The target is a PE family protein from Prauserella.

Target sequence: MDLETAEGLVAKADWIVDQLEEQATIARELTSTQPPAEDPGSVHFNNVAVRMFELGADNVKAQWEHARAIAEKLRKALNVYKESDEQAGTDVKNAGGGDGGGLYN

Starting antibody Fv, with heavy (H:) and light (L:) chains each numbered sequentially: VH: EVQLVESGGGLVQPGGSLRLSCAASGFTLSLYYMHWVRQAPGKGLEWVASIYLPTGSTYYADSVKGRFTISADTSKNTAYLQMNSLRAEDTAVYYCARDSLSDISIYDALAYWGQGTLVTVSS VL: DIQMTQSPSSLSASVGDRVTITCRASQSISDYLAWYQQKPGKAPKLLIYSASSLQSGVPSRFSGSRSGTDFTLTISSLQPEDFATYYCQQNFFRPFTFGQGTKVEIK

Folding the sequences together gives this model.
Amino acid sequence: MDLETAEGLVAKADWIVDQLEEQATIARELTSTQPPAEDPGSVHFNNVAVRMFELGADNVKAQWEHARAIAEKLRKALNVYKESDEQAGTDVKNAGGGDGGGLYN
Amino acid sequence: EVQLVESGGGLVQPGGSLRLSCAASGFTLSLYYMHWVRQAPGKGLEWVASIYLPTGSTYYADSVKGRFTISADTSKNTAYLQMNSLRAEDTAVYYCARDSLSDISIYDALAYWGQGTLVTVSS
Amino acid sequence: DIQMTQSPSSLSASVGDRVTITCRASQSISDYLAWYQQKPGKAPKLLIYSASSLQSGVPSRFSGSRSGTDFTLTISSLQPEDFATYYCQQNFFRPFTFGQGTKVEIK
């Protein structure tokens, strides 16, 4: 896997983290729904719905944790790779100096 | 060793502005969430703002939304909280904090804290 | 917003006592609850994450548990260094809210 492809995967993983943050907010808001009426049927439906939304919120949060863990592991691996590449590039660039910039600042 | 050092607190009049800094050492800031948490004198803790540094996405408590801006300068390994339109109820010690690494399930739990910087908003 | 209600607000205890602090969430937060210790003039210190997992370097006399939306921090045998204020925090969804705190004082 080359550096450009690895950087692309990290960016996708981070984008997924952001998307799951937004979905987690929506999912958590749904867990506070109230029955449309006070009759036993409406209360029972709402209780079932809240349990389903709670499971959904847990699932979204778990996916967020996994996406973040993947992104952090990929960044760690990429930083190790980039340090090796920067070592070679630093040997070439000693006269120039400068911040290379990038995803890993 | 992971360290976070806040600075920039002080006395300011209502309606004024102040910028807090959080200098990070022992880790690369751009890889993590960073948070600001405040504590009014004699009171409990209140989350204020977060930033996900890899994407720059920001999140704010309703009490500060539109008035405060969290940001970072990755070249200085420093996070910031720009506080505008300050009110008396913004008086607090402001902490910056980082969540734990993700090698275990410690997300949004705040494992690393700075020492805090006091902001006093008073006439 | 999820409200976190801590009890008691304060307690007095002697060294060696078993201490229990309770935190109740206003809605389901699964296991996304942390406990912090704070001493005067210092930043909070993480003790427990994920309701019951002990943070690295924290003594084993601290433990956490969950029953539904009720969460408990237990100190099995109180030590002199444990006199502090304790906070719970939910980190399930934003805003990540804290309990109002429980001050543990020398009897």

Every structure and outcome here comes from computational prediction, and none from an assay.

## Mutant 1: L:R94D

Consider L:R94D. Relative to the starting design, our first reference, predicted affinity is sharply lowered. L:Arg94, in CDR-L3, forms a salt bridge with the target's Glu21 (target residues carry no prefix). The mutant cannot be placed reliably, so its contacts are unknown, but an aspartate would be expected to repel the glutamate that arginine attracts. The reference stays.

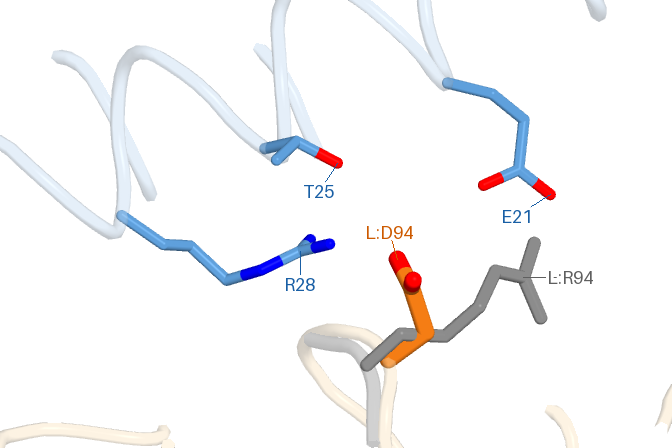
L:R94D laid onto the reference pose near Glu21, Thr25 and Arg28, with the old side chain gray, the new one orange and target residues blue. Here and below, any dashes link polar atoms that lie close in one sampled model; a bond that most other predictions lack is treated as absent in the text.

## Mutant 2: H:Y32H

Swapped into the reference, H:Y32H does not appreciably alter predicted binding. H:Tyr32, in CDR-H1, has no consistent contact with the target, and histidine only grazes Arg68. Neither ring appears to contribute much, and we keep the tyrosine.

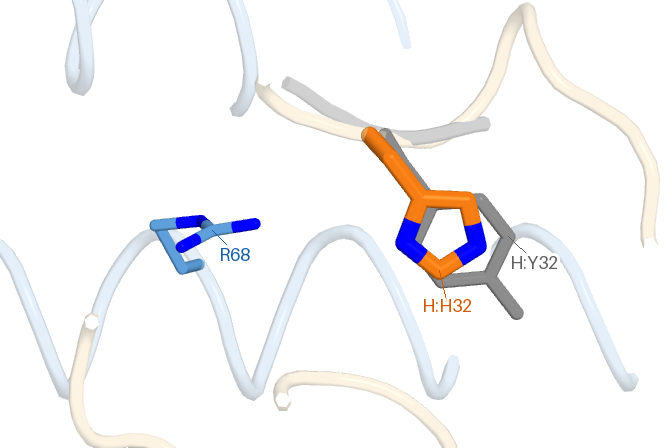
H:Y32H shown with the target's Arg68.

## Mutant 3: H:T55R+H:D99E

With H:T55R+H:D99E, the binder is modelled to hold the target about as firmly. In CDR-H2, H:Thr55 rests against Asp14 and Asp18 and hydrogen-bonds to the latter. Arginine turns that bond into a salt bridge and also reaches Trp15. In CDR-H3, H:Glu99 preserves the salt bridge that H:Asp99 makes with Arg68.

Each replacement still complements its partner, which may explain the tie, though opposing effects could also cancel. Neither is kept.

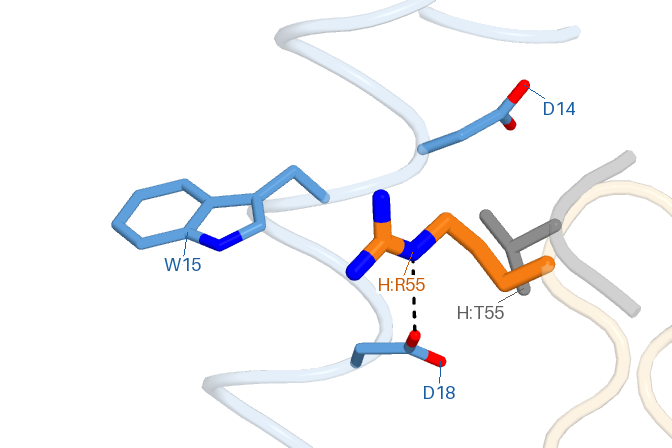
H:T55R shown with the target's Asp14, Trp15 and Asp18.

## Mutant 4: H:Y107E+L:R94N

With H:Y107E+L:R94N, affinity will probably decrease. In the reference, H:Tyr107 of CDR-H3 brushes Trp64, Glu65 and Arg68, while L:Arg94 pairs with Glu21. The mutant has no dependable pose. Losing the positive charge at L:94 is a plausible cause, as in mutant 1, but a new acid near Glu65 could also hurt. The reference is unchanged.

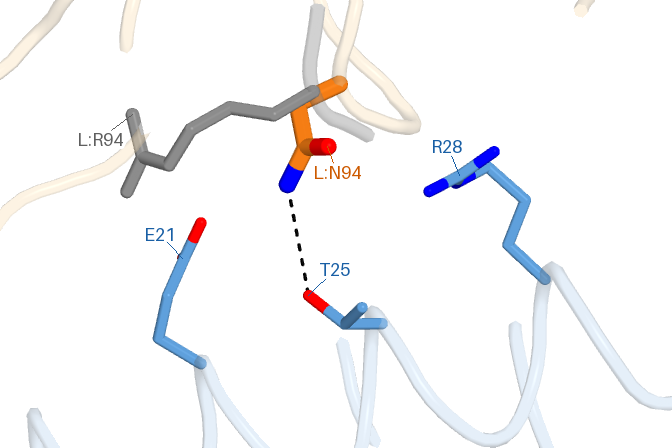
L:R94N shown with the target's Glu21, Thr25 and Arg28.

## Mutant 5: H:T28A+H:S30L

If we introduce H:T28A+H:S30L, predicted binding is essentially steady. In CDR-H1, H:Thr28 lies against Asn105, and H:Ser30 skims Leu103, Tyr104 and Asn105. Neither new residue keeps a lasting contact. These target residues end a glycine-rich, probably flexible tail, and touching it seems to be worth little. We do not carry the pair forward.

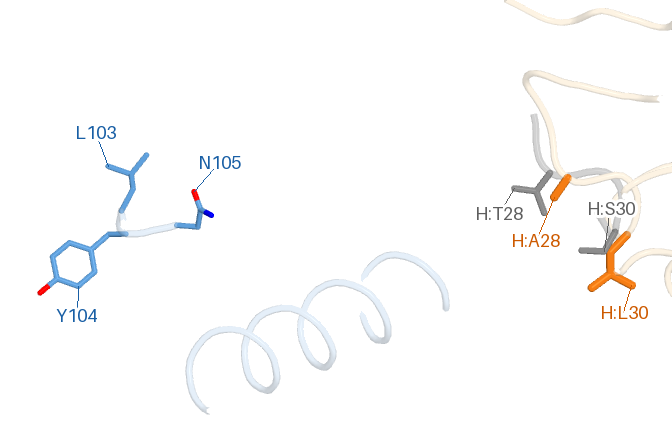
H:T28A+H:S30L shown with the target's Leu103, Tyr104 and Asn105.

## Mutant 6: H:Y52K

Carrying H:Y52K, the binder is expected to attach far less firmly. H:Tyr52, in CDR-H2, lies over Asp14 and Val17 and hydrogen-bonds to Asp14. No trustworthy pose emerges with lysine. A positive charge might seem to suit the nearby acids, but a flexible chain probably cannot stand in for a ring that covers Val17 and holds a hydroxyl in place. Tyrosine stays.

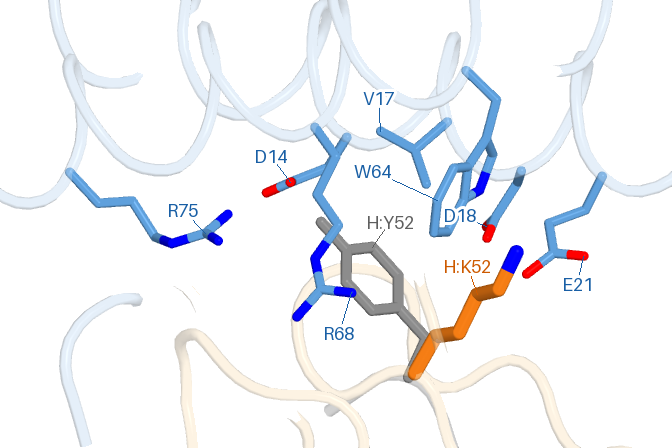
H:Y52K laid onto the reference pose near Asp14, Val17, Asp18, Glu21, Trp64, Arg68 and Arg75.

## Mutant 7: L:S28Y

Consider L:S28Y. Relative to the reference, computed affinity is raised. L:Ser28, in CDR-L1, contacts only Glu54. Tyrosine keeps that contact, extends along the helix to Asp58 and hydrogen-bonds to it. The gain likely comes from covering more surface while offering a hydrogen-bond donor to an acid that serine does not reach. This mutant becomes the reference.

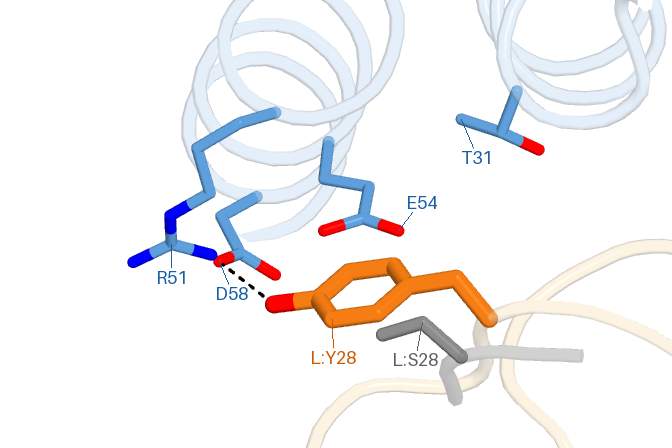
L:S28Y shown with the target's Thr31, Arg51, Glu54 and Asp58.

## Mutant 8: L:F93E

Swapped into the new reference, L:F93E severely impairs predicted binding. L:Phe93, in CDR-L3, nestles among Ala24, Ala27, Arg28 and Ala57, whose small alanine side chains leave a nonpolar bed for a ring. Glutamate retains only the Arg28 contact and forms no salt bridge there.

The effects spread: L:Arg94 ends up near the like-charged Arg28, H:Tyr33 loses its hydrogen bond to Glu21, and H:Tyr52 lets go of Asp14. The ring probably helps seat the whole Fv, and we retain it.

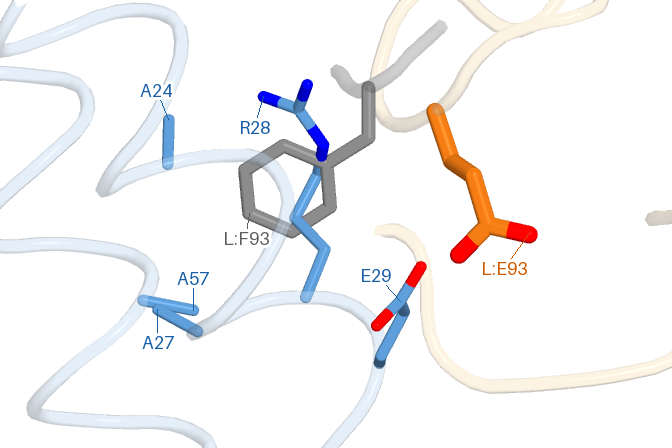
L:F93E shown with the target's Ala24, Ala27, Arg28, Glu29 and Ala57.

## Mutant 9: H:S102G

With H:S102G, the binder is predicted to hold the target more firmly. H:Ser102, in CDR-H3, makes no stable contact, and glycine scarcely meets Glu72, so direct contacts do not explain the gain. Elsewhere, H:Tyr52 and H:Tyr107 settle against Arg68, while H:Ile106 leaves Ala69. Glycine's backbone freedom may let the loop fit better. The replacement joins L:S28Y in the reference.

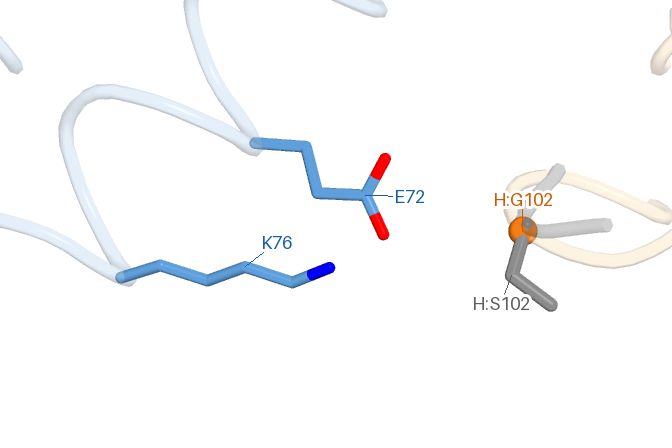
H:S102G shown with the target's Glu72 and Lys76.

## Mutant 10: H:L53P+L:R94K

With H:L53P+L:R94K, affinity will probably increase. L:Lys94 keeps the salt bridge to Glu21 and adds a backbone hydrogen bond with Arg28. H:53, in CDR-H2, stays clear of the target as either leucine or proline, though proline may stiffen the loop. The backbone of H:Leu31 also gains a hydrogen bond to Arg68.

We cannot divide the credit, but the result fits mutants 1 and 4 in suggesting that L:94 should stay positive. Both replacements enter the reference.

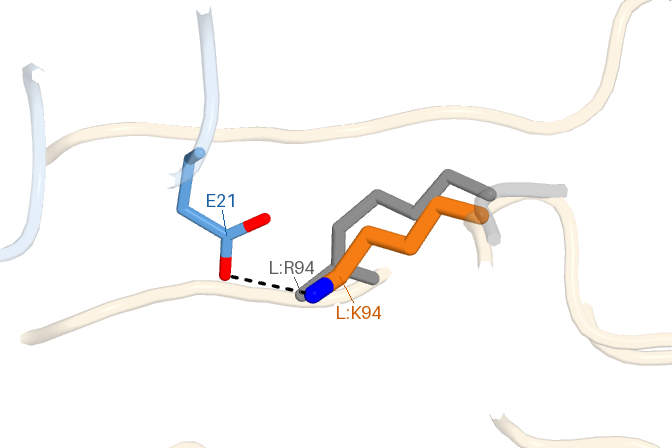
L:R94K shown with the target's Glu21.

## Mutant 11: H:T55V

If we introduce H:T55V, the prediction is looser binding. Valine is close to threonine in shape but has a methyl in place of the hydroxyl. It still meets Asp14, but loses contact with Asp18, hydrogen bond included. H:Tyr107 also slips from Arg68 and the Glu65 backbone. Since arginine is tolerated in mutant 3, H:55 seems to need a polar partner for Asp18. Threonine stays.

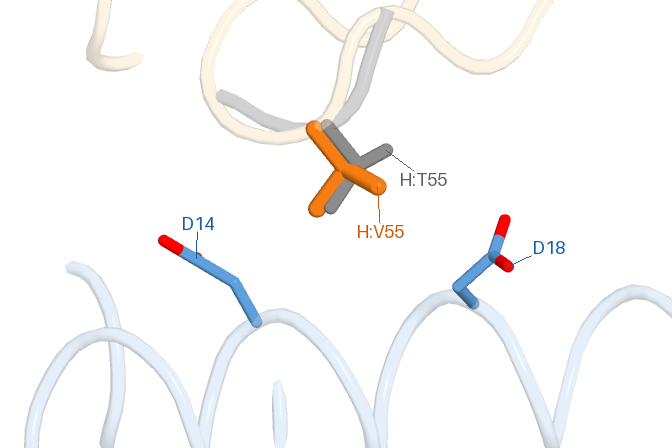
H:T55V shown with the target's Asp14 and Asp18.

## Mutant 12: H:L31P

Carrying H:L31P, the binder is expected to attach about as firmly. H:Leu31, in CDR-H1, leans on Arg75 and Lys76 and bonds to Arg68 through its backbone. Proline keeps that bond and the Arg75 contact but gives up Lys76. The hydrogen bond from H:Tyr107 to the Glu65 backbone also disappears, suggesting that its loss alone does not account for mutant 11. The reference keeps leucine.

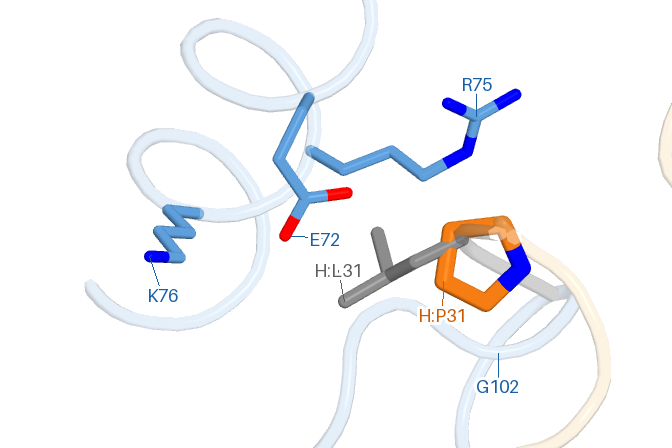
H:L31P shown with the target's Glu72, Arg75, Lys76 and Gly102.

## Mutant 13: H:Y33F

Consider H:Y33F. Relative to the reference, modelled affinity is lowered. H:Tyr33, in CDR-H1, sits against Val17, Trp64 and Arg68 and hydrogen-bonds to Glu21 and Trp64. Phenylalanine touches all these residues but lacks the hydroxyl needed for those bonds. With the ring still in place, the missing hydroxyl is the likeliest cause, and the replacement is dropped.

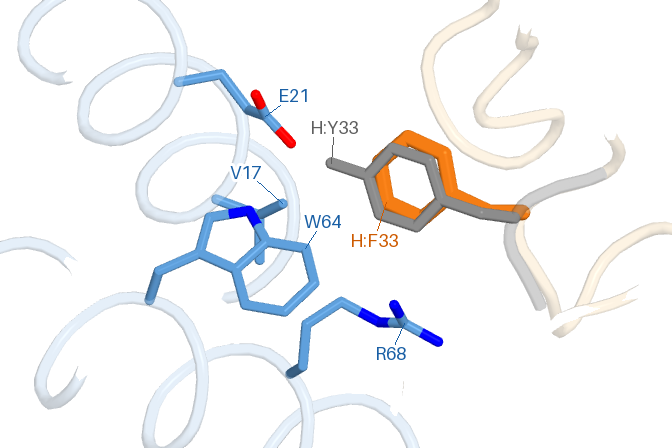
H:Y33F shown with the target's Val17, Glu21, Trp64 and Arg68.

## Mutant 14: H:L31H+H:P54Y

Swapped into the reference, H:L31H+H:P54Y greatly weakens computed binding. H:His31 stays on Arg75 and gains a hydrogen bond to Asp14, but loses Lys76 and the backbone bond to Arg68. In CDR-H2, H:Pro54 contacts Asp14 and Arg75, whereas tyrosine meets Ala11 and Asp14.

H:Tyr33 also loses its hydrogen bonds to Glu21 and Trp64, which mutant 13 suggests are valuable. The new rings may displace the heavy-chain loops, though we cannot blame either individually. Neither is kept.

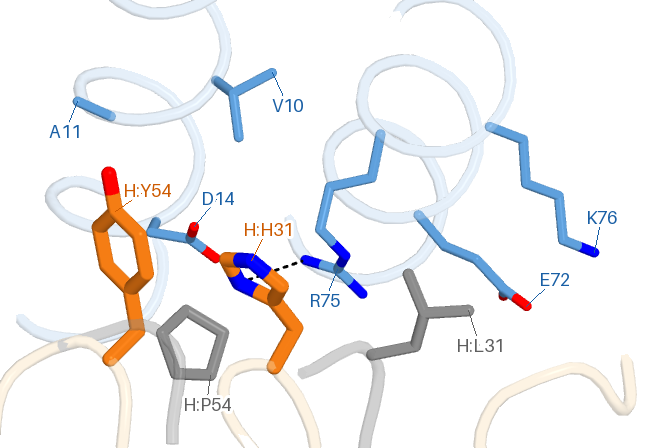
H:L31H+H:P54Y shown with the target's Val10, Ala11, Asp14, Glu72, Arg75 and Lys76.

## Mutant 15: H:Y33Q+H:Y59N

With H:Y33Q+H:Y59N, the binder is predicted to hold the target less firmly. H:Gln33 only skims Trp64 and Arg68, without the tyrosine's hydrogen bonds or its Val17 contact. In CDR-H2, H:Tyr59 rests on Glu21, which asparagine hardly reaches, and H:Ser57 loses its bond to Asp18. The smaller amides apparently cannot fill the space the rings leave, although their separate effects are unknown. The reference stands.

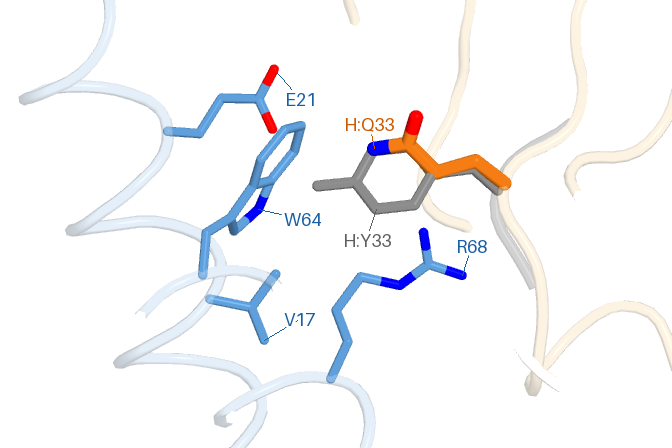
H:Y33Q shown with the target's Val17, Glu21, Trp64 and Arg68.

## Mutant 16: L:F93K

With L:F93K, affinity will probably fall steeply. Like glutamate in mutant 8, lysine leaves Ala24, Ala27 and Ala57 and contacts only Arg28. H:Tyr33 again loses its bond to Glu21, and a new salt bridge between H:Asp108 and Arg68 does not make up the loss. Opposite charges give similar results, pointing to the missing nonpolar ring as the common cause. Phenylalanine stays.

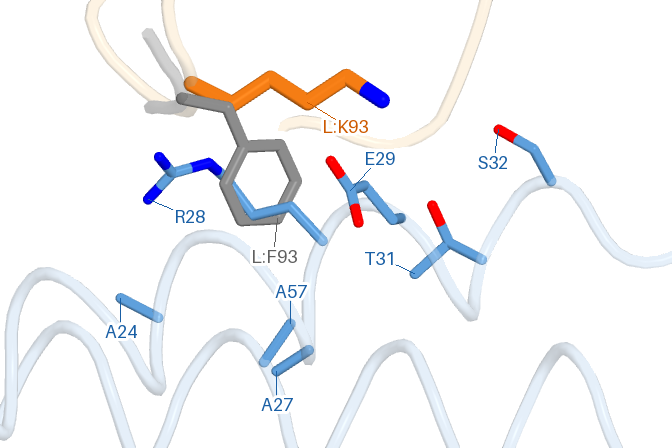
L:F93K shown with the target's Ala24, Ala27, Arg28, Glu29, Thr31, Ser32 and Ala57.

## What the predictions favor

The best design is mutant 10, which carries H:L53P+H:S102G+L:S28Y+L:R94K. It is predicted to bind far better than the starting design, with moderate confidence in the modelled interface.

Final sequence: VH: EVQLVESGGGLVQPGGSLRLSCAASGFTLSLYYMHWVRQAPGKGLEWVASIYPPTGSTYYADSVKGRFTISADTSKNTAYLQMNSLRAEDTAVYYCARDSLGDISIYDALAYWGQGTLVTVSS VL: DIQMTQSPSSLSASVGDRVTITCRASQYISDYLAWYQQKPGKAPKLLIYSASSLQSGVPSRFSGSRSGTDFTLTISSLQPEDFATYYCQQNFFKPFTFGQGTKVEIK

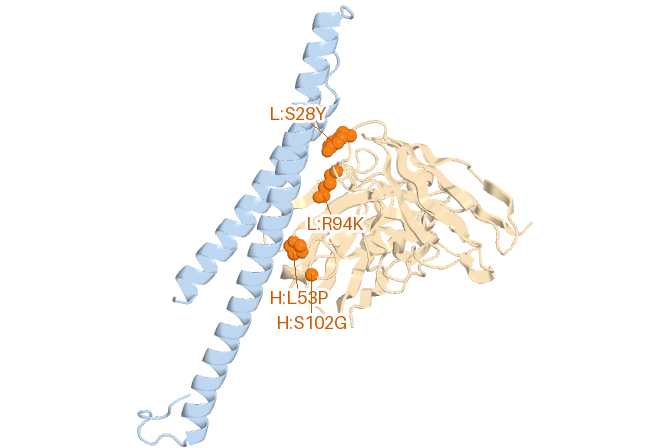
The whole final complex, with the target pale blue, the binder pale orange and side chains that differ from the start as orange spheres.

On this helical target, the predictions favor rings over the nonpolar patches and hydrogen-bond donors or positive charges facing the acids. L:93 suits phenylalanine against Ala24, Ala27 and Ala57. H:33 needs tyrosine, hydroxyl included, for Glu21 and Trp64. Tyrosine is also favored at H:52, for Asp14 and Val17, and at L:28, for Glu54 and Asp58.

L:94 should offer a positive charge to Glu21, and H:55 a donor to Asp18. An acid at H:99 pairs with Arg68, though its removal is untested. Glycine at H:102 appears to help indirectly, and proline at H:53 is supported only together with L:Lys94.

The predictions argue against either charge at L:93, an acid at L:94, lysine at H:52, valine at H:55 and new rings at H:31 and H:54 together. They show little to gain from the replacements tried at H:28, H:30 and H:32, or from contact with the target's tail.